Student: The target is the stress-response A/B barrel domain-containing protein from Acrasis kona, or possibly one domain of it: MKFVLYLLLLCAAALCVERGQLQHIVLFKYKETTTQDQKFKMMKGLVNLKDRCTKPDGKKYILAASAGLQNSGEKFDKGLEQGFVLTFSNSYDRDYFVGLNKTAPYDRVHQDYIKEVSQLVSDVLVFDFNVLLN

The starting binder is a nanobody: QVQLQESGGGLVQPGGSLRLSCAASGSISRLLELGWYRQAPGKQREQVATIFLRVATNYADSVKGRFTISRDNAKNTVYLQMNSLKPEDTAVYYCNARPSLAYSSGGDSWGQGTQVTVSS

Predicted structure:
Amino acid sequence: MKFVLYLLLLCAAALCVERGQLQHIVLFKYKETTTQDQKFKMMKGLVNLKDRCTKPDGKKYILAASAGLQNSGEKFDKGLEQGFVLTFSNSYDRDYFVGLNKTAPYDRVHQDYIKEVSQLVSDVLVFDFNVLLN
Amino acid sequence: QVQLQESGGGLVQPGGSLRLSCAASGSISRLLELGWYRQAPGKQREQVATIFLRVATNYADSVKGRFTISRDNAKNTVYLQMNSLKPEDTAVYYCNARPSLAYSSGGDSWGQGTQVTVSS
Repeated sequence: MKFVLYLLLLCAAALCVERGQLQHIVLFKYKETTTQDQKFKMMKGLVNLKDRCTKPDGKKYILAASAGLQNSGEKFDKGLEQGFVLTFSNSYDRDYFVGLNKTAPYDRVHQDYIKEVSQLVSDVLVFDFNVLLN
Repeated sequence: QVQLQESGGGLVQPGGSLRLSCAASGSISRLLELGWYRQAPGKQREQVATIFLRVATNYADSVKGRFTISRDNAKNTVYLQMNSLKPEDTAVYYCNARPSLAYSSGGDSWGQGTQVTVSS
């Protein structure tokens, strides 16, 4: 029982990512006027979308969300400060989350979060991929 | 760097409408933020309306419900529909574009501005 629980905990994150799933990578750079408290609020806020975002039928659809601070010493970070990885089952769930097409259903909880982020960040990188190898 | 040109300003009566256009010299579909700012005489430039990440719009409280920002990616044009205009809306209106990776570019692009005057 406890040994199986430890194995499940070790599978929690990137090791449990399956082929065909979509990884949505987001990196933020903040304005110089943005406070540390605001930066942490945005970091917690994006991860909390996993629990807050639902499809119209009320079901949650973000499979995983993680966040962290840039800590590479290689100096190729380009000034980006926070990193996020969100996992979706497919591109349709990602498209619903992002909401580029306003004539289709989209996630308004995420839209409200992005409106708040728009006041605080100076740059964003978004890089999506379907898992081909694991 | 994208070049921006505003048009559509002019003199209008209180309660009237104007539609501003901002033509871009290149694609606007990949810009981090697009928007309209304004500056009245003796005041600092202020944000009026923006589109962030192609998906999120923000409005100044003073224009919310009266102004609408929109974009046409095929025409590389950003619009500001201004309804129920008030004398307080009198200003030079500027179009702004912010590229991604601002540390490696020359920063934001600005148009030259278009005058909007609301007067009886």

Numbering runs sequentially along each chain, not by an antibody scheme. Where do they meet?

Tutor: Mainly along the target's helical stretch from His110 to Gln119 and its strand from Ser122 to Leu125, with Val98 and Leu100 nearby. The binder's CDR2 lies against the helix, while CDR1 and CDR3 reach the strand. All structures and effects here come from comparing computed models of the interface, not from measurement.

Student: With the starting binder as the template, what happens on swapping phenylalanine 52 to leucine and leucine 101 to phenylalanine?

Tutor: Phe52 rests on the target's Ile114, Val117, Ser118 and Val121, and Leu101 makes a backbone hydrogen bond to target Asp123. The pair brings a large predicted loss, with no reliable placement of the binder. Leucine may underfill the ring's hydrophobic patch, though either swap could be responsible.

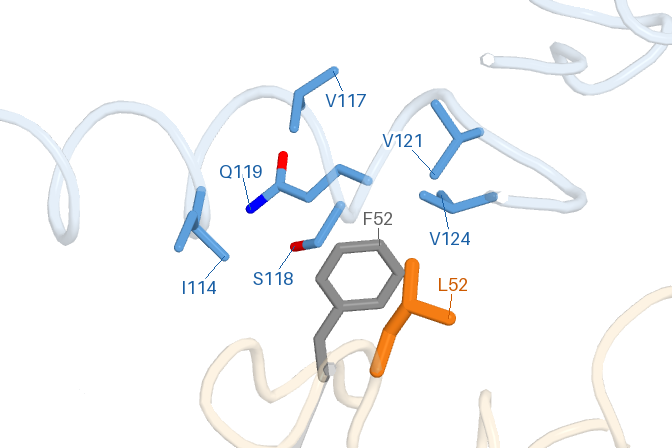
Phenylalanine 52 to leucine near target Ile114, Val117 and Val121, with the old side chain gray, the new one orange and target residues blue. Throughout, dashed lines are the polar contacts of just the one model drawn; the text counts only contacts that most of the models share.

Student: What about serine 29 to phenylalanine, tyrosine 103 to aspartate and serine 104 to aspartate?

Tutor: None of these binder residues touches the target consistently. The design ranks far worse and has no dependable pose. The contacts do not explain why.

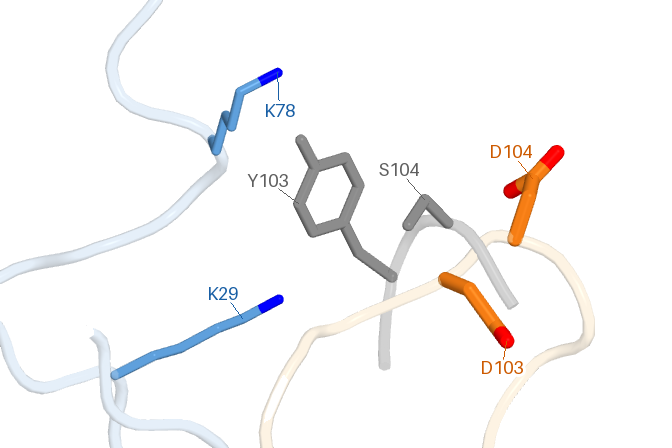
Tyrosine 103 and serine 104 to aspartate, overlaid on the template's pose near target Lys29 and Lys78.

Student: And valine 55 to isoleucine with alanine 56 to tyrosine?

Tutor: Val55 touches target Leu100 and bonds through its backbone to target Lys102, while Ala56 meets target Ile114 and Lys115. This is predicted to be beneficial and becomes the template. Ile55 keeps Leu100 but loses the bond. Tyr56 lies against the target's His110, Gln111 and Ile114 and hydrogen-bonds to the backbone of its Val98. The ring probably fills space that alanine leaves empty, although the swaps share the credit.

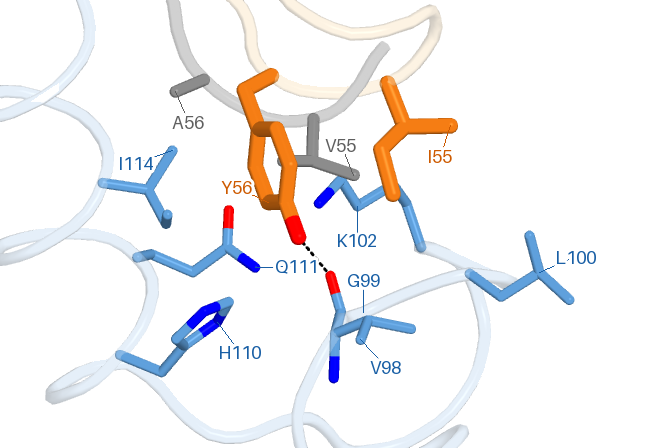
Valine 55 to isoleucine and alanine 56 to tyrosine, among target Val98, Leu100, His110, Gln111 and Ile114.

Student: Suppose we swap tyrosine 56 to phenylalanine and arginine 98 to glycine.

Tutor: Tyr56 has the contacts just described, and the binder's Arg98 sits near target Lys31, a like charge. A much weaker binder is expected, with no trustworthy pose. Phenylalanine lacks the hydroxyl for hydrogen bonding, and glycine may loosen CDR3; either could outweigh any relief from repulsion.

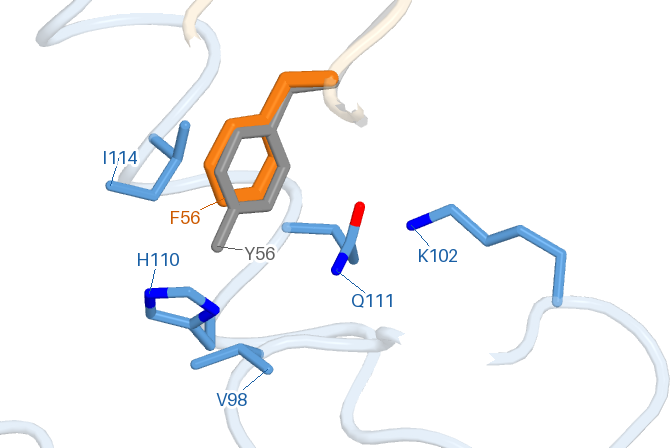
Tyrosine 56 to phenylalanine, overlaid on the template's pose near target Val98, His110 and Ile114.

Student: How does phenylalanine 52 to leucine fare alongside serine 100 to threonine?

Tutor: In this template Phe52 touches the target's Ile114, Ser118 and Val121, and Ser100 hydrogen-bonds to its Asp123. The predicted loss is large, and the binder's position is uncertain. Both designs with Leu52 fare poorly, casting suspicion on the missing ring.

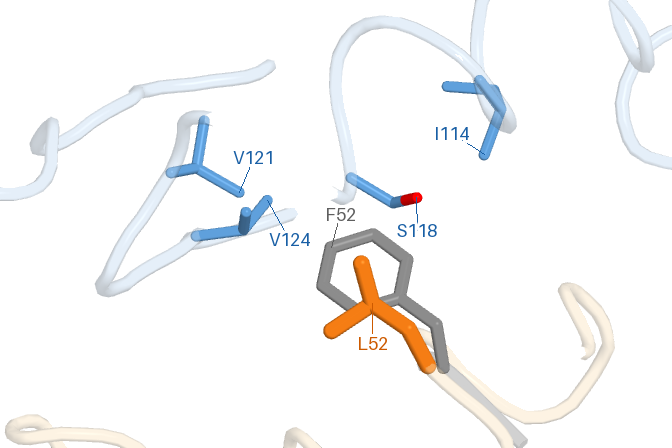
Phenylalanine 52 to leucine beside target Ile114, Ser118 and Val121.

Student: And pairing arginine 98 to glycine with serine 100 to threonine?

Tutor: Arg98 neighbors target Lys31, and Ser100 bonds to target Asp123. This ranks far worse, again without a credible pose. Since Phe52 and Tyr56 are retained, CDR3 evidently matters too. Glycine's flexibility or threonine's extra methyl might disturb the loop.

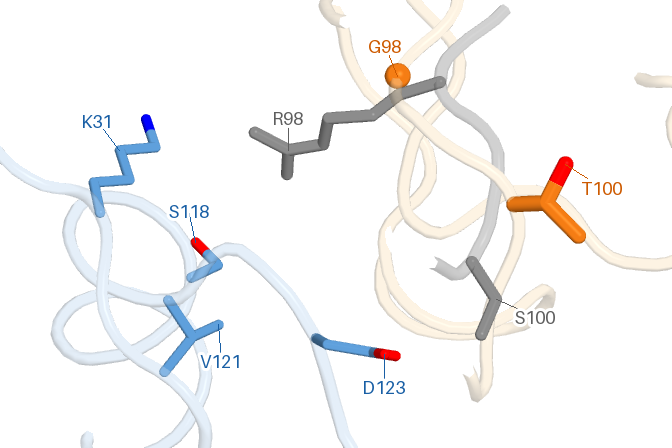
Arginine 98 to glycine and serine 100 to threonine near target Lys31 and Asp123.

Student: What of phenylalanine 52 to serine with leucine 53 to phenylalanine?

Tutor: Phe52 covers the patch around target Ile114 and Val121, and Leu53 leans on target Val124. The combination is predicted to be strongly deleterious, and no convincing complex emerges. Apparently a ring next door cannot replace the one at 52.

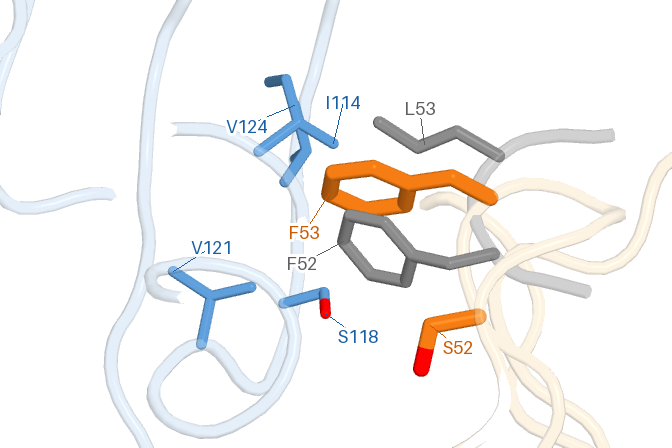
Phenylalanine 52 to serine and leucine 53 to phenylalanine near target Ile114, Val121 and Val124.

Student: How about leucine 53 to isoleucine, serine 100 to aspartate and alanine 102 to asparagine?

Tutor: Leu53 touches target Val124. Ser100 and the backbone of Ala102 both hydrogen-bond to target Asp123. The result is a large predicted loss. Ile53 keeps its contact and Asn102 adds a bond to Asp123, but Asp100 replaces a hydrogen bond with a negative charge beside that same aspartate. Repulsion is a likely contributor.

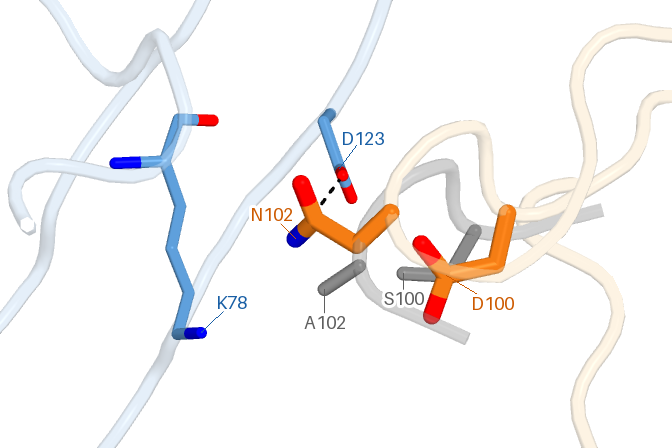
Serine 100 to aspartate and alanine 102 to asparagine near target Asp123 and Lys78.

Student: And isoleucine 28 to leucine with serine 100 to asparagine?

Tutor: Ile28 has no lasting target contact, while Ser100 bonds to target Asp123. The design is expected to be a far weaker binder. Asn100 bonds to the backbone of target Val124 instead. Since even uncharged replacements accompany losses, serine's small size may matter, though an indirect effect of Leu28 remains possible.

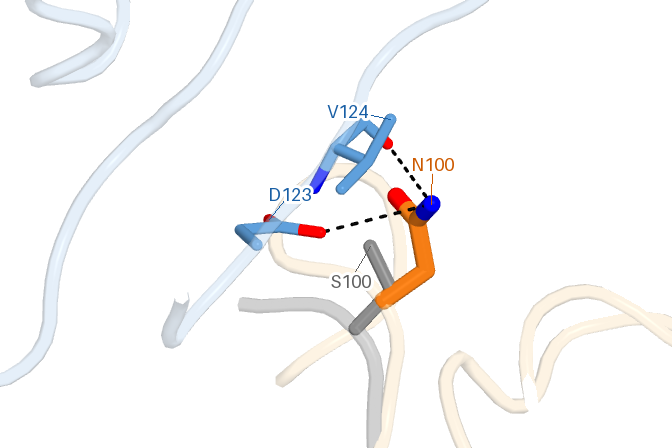
Serine 100 to asparagine beside target Asp123 and Val124.

Student: What happens with leucine 101 to lysine, alanine 102 to leucine and serine 105 to aspartate?

Tutor: Leu101 touches target Lys29, both it and Ala102 make backbone bonds to target Asp123, and Ser105 has no steady partner. There is a predicted gain, so all three swaps enter the template. The backbone bonds survive, Lys101 gives up Lys29, and Asp105 stays clear. Leu102 now nestles against the target's Lys78, Asp123 and Leu125, and binder Arg98 gains a bond to the backbone of target Val121. Leucine's added nonpolar surface is a plausible cause, though it is not isolated.

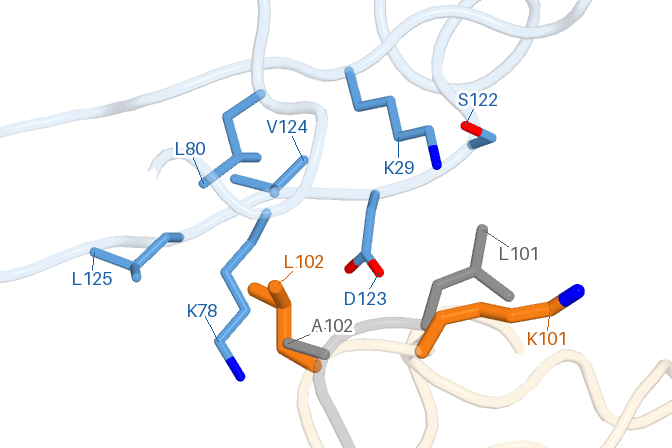
Leucine 101 to lysine and alanine 102 to leucine near target Lys29, Lys78, Asp123 and Leu125.

Student: What about threonine 57 to alanine and serine 104 to threonine?

Tutor: Thr57 only grazes target Lys115, and Ser104 has no regular contact. The pair is predicted to be neutral, so the template stays. Neither new residue engages the target, and binder Arg98 loses a bond to the backbone of target Ser118 without evident cost. Both positions seem peripheral.

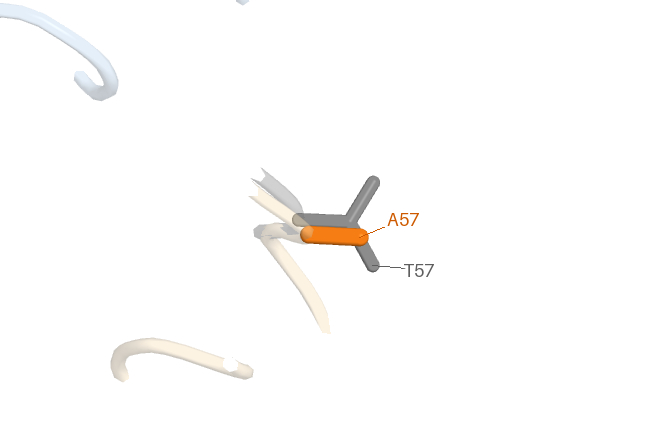
Threonine 57 to alanine, with no target residue near enough to draw.

Student: And isoleucine 55 to valine, tyrosine 56 to valine and leucine 102 to glycine?

Tutor: Ile55 touches target Val98 and Leu100, Tyr56 bridges target Val98 and the helix, and Leu102 meets target Lys78, Asp123 and Leu125. This ranks worse. Val55 recovers its backbone bond to target Lys102, but Val56 reaches only target Ile114 and Lys115, and Gly102 just brushes Asp123. Shrinking all three side chains probably sacrifices useful packing.

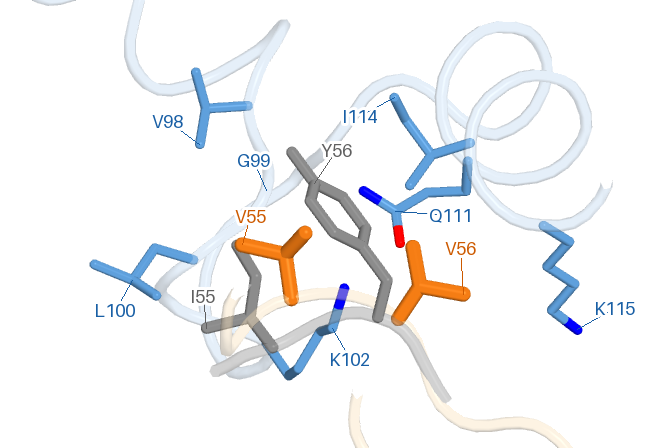
Isoleucine 55 and tyrosine 56 to valine near target Val98, Leu100, Ile114 and Lys115.

Student: How do phenylalanine 52 to tyrosine and asparagine 58 to alanine fare?

Tutor: Phe52 sits on target Ile114, Ser118 and Val121, while Asn58 skims target Lys115, Ser118 and Gln119. The prediction is strongly deleterious. Tyr52 trades Ile114 and Val121 for Gln119, Ala58 loses touch, and binder Leu32 leaves target Val124. The hydroxyl may be unwelcome in the hydrophobic patch, suggesting that a ring alone is not enough.

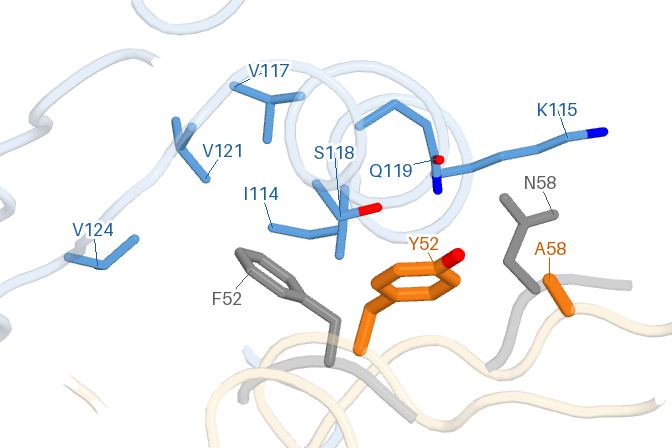
Phenylalanine 52 to tyrosine and asparagine 58 to alanine near target Ile114, Ser118, Gln119 and Val121.

Student: Consider leucine 53 to lysine, asparagine 58 to histidine and arginine 98 to histidine.

Tutor: Leu53 touches target Val124, and Asn58 lightly meets the helix. Arg98, though near target Lys31, bonds to the backbone of target Ser118 and Val121. A large predicted loss follows. Lys53 still touches Val124, His58 meets target Lys115, and His98 bonds to the backbone of target Ser122 instead. Losing arginine's reach, or putting a charge against valine, could be the cost.

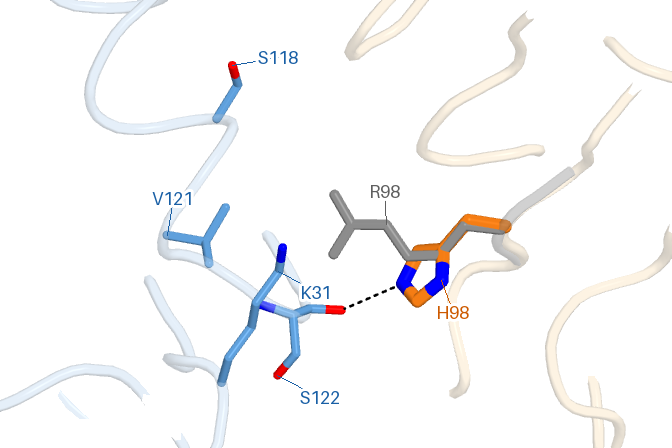
Arginine 98 to histidine near target Lys31, Ser118, Val121 and Ser122.

Student: What about serine 29 to glutamate and leucine 34 to isoleucine?

Tutor: Neither binder residue has a steady target contact. The design is expected to be a stronger binder and becomes the template. The new residues make no steady contacts either, so the interface offers no explanation; an effect on CDR1's shape is only a guess.

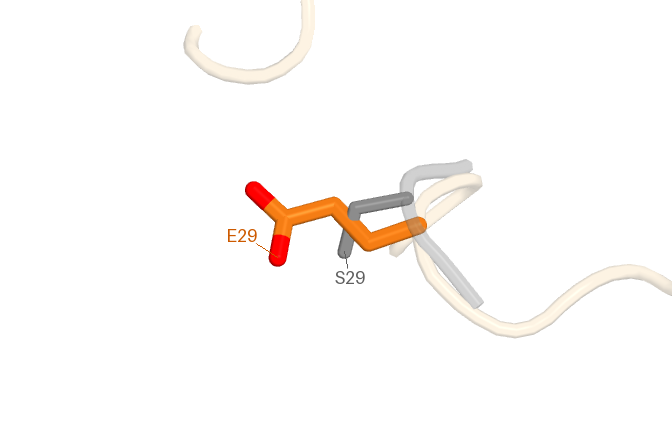
Serine 29 to glutamate, with no target residue within drawing range.

Student: And phenylalanine 52 to glutamate with leucine 102 to tryptophan?

Tutor: Phe52 touches target Ile114, Val117, Ser118 and Val121, and Leu102 sits against target Lys78, Asp123 and Leu125. This ranks far worse and yields no reliable pose. Burying a carboxylate in a nonpolar patch is probably costly, which leaves tryptophan's own effect unknown.

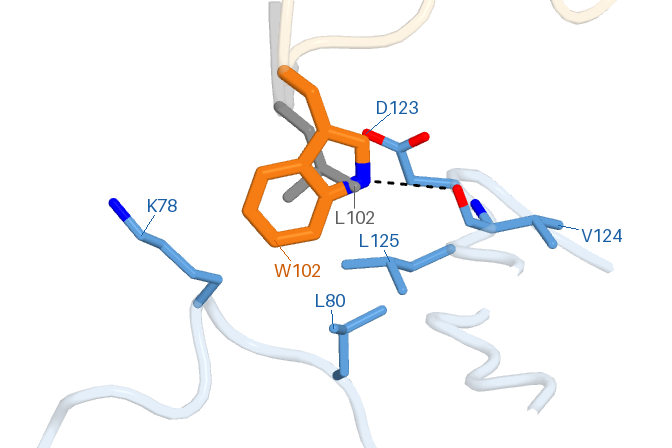
Leucine 102 to tryptophan near target Lys78, Asp123 and Leu125.

Student: What does leucine 53 to glutamate do with tyrosine 56 to serine?

Tutor: Leu53 meets target Val124, while Tyr56 bonds to target Val98 and lines the helix. The predicted loss is large. Glu53 stays against Val124, Ser56 keeps only target Ile114, and binder Leu32 loses target Ser122 and Asp123. Serine seems too short to stand in for tyrosine, and glutamate is probably a poor partner for valine.

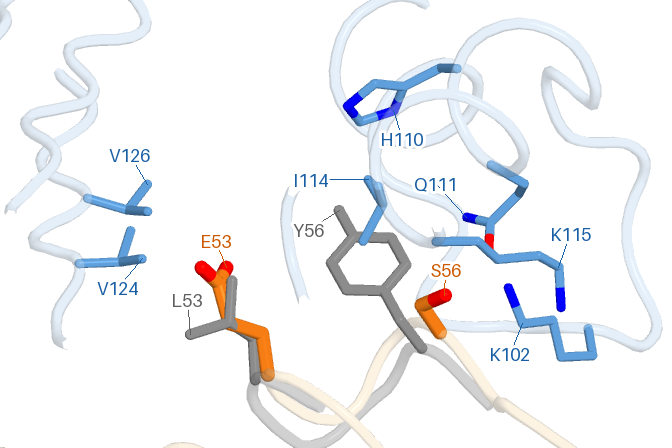
Leucine 53 to glutamate and tyrosine 56 to serine near target His110, Gln111, Ile114 and Val124.

Student: And serine 100 to asparagine with leucine 102 to aspartate?

Tutor: Both old residues hydrogen-bond to target Asp123, and Leu102 also touches target Lys78 and Leu125. A much weaker binder is predicted. Asn100 bonds to Asp123 and the backbone of target Val124. However, Asp102 abandons Leu125 and brings a like charge near Asp123, and the backbone bonds from binder residues 101 and 102 disappear. Repulsion probably unsettles the loop.

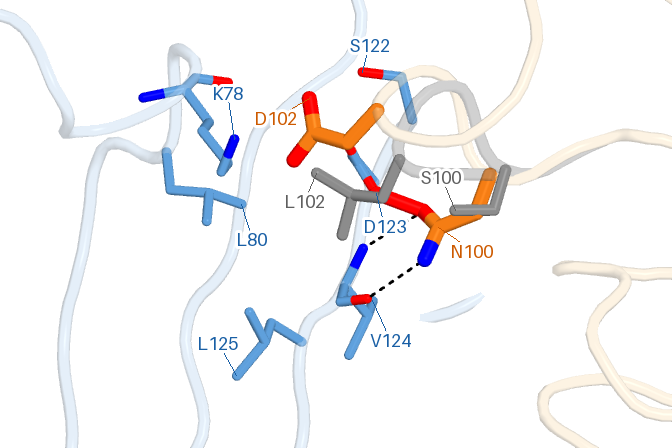
Serine 100 to asparagine and leucine 102 to aspartate near target Lys78, Asp123, Val124 and Leu125.

Student: Which design is best overall?

Tutor: The one carrying Glu29, Ile34, Ile55, Tyr56, Lys101, Leu102 and Asp105. It ranks far better than the start, with a confidently modelled interface: QVQLQESGGGLVQPGGSLRLSCAASGSIERLLEIGWYRQAPGKQREQVATIFLRIYTNYADSVKGRFTISRDNAKNTVYLQMNSLKPEDTAVYYCNARPSKLYSDGGDSWGQGTQVTVSS

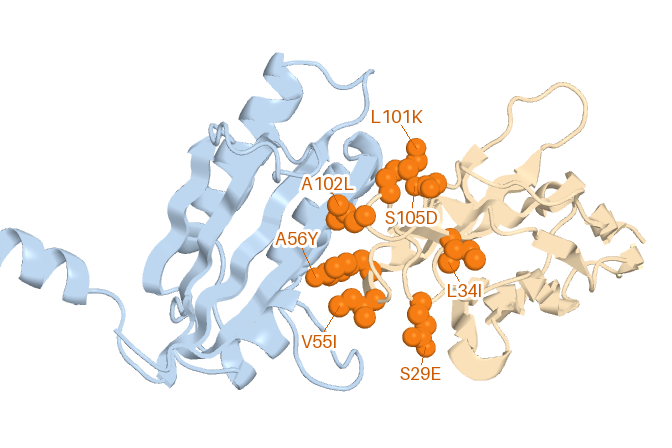
The final complex, with the target pale blue, the binder pale orange and side chains that differ from the start as orange spheres.

Student: So what does this target want from a binder?

Tutor: The swaps come in groups, so individual preferences are inferred. In CDR2, the predictions favor phenylalanine at 52 on the target's Ile114, Val117 and Val121, and tyrosine at 56, spanning the helix and the backbone of target Val98. Aliphatic side chains suit the surroundings: binder Leu32 and Leu53 on target Val124, and Ile55 on target Leu100.

In CDR3, they favor a small serine at 100 and backbone bonds from 101 and 102, all engaging target Asp123, with leucine at 102 reaching target Leu125. Arg98 appears worth keeping despite the nearby target Lys31.

They disfavor acidic residues beside target Asp123, charges against its Val124, smaller or more polar replacements for Phe52, and trimming Tyr56 or Leu102.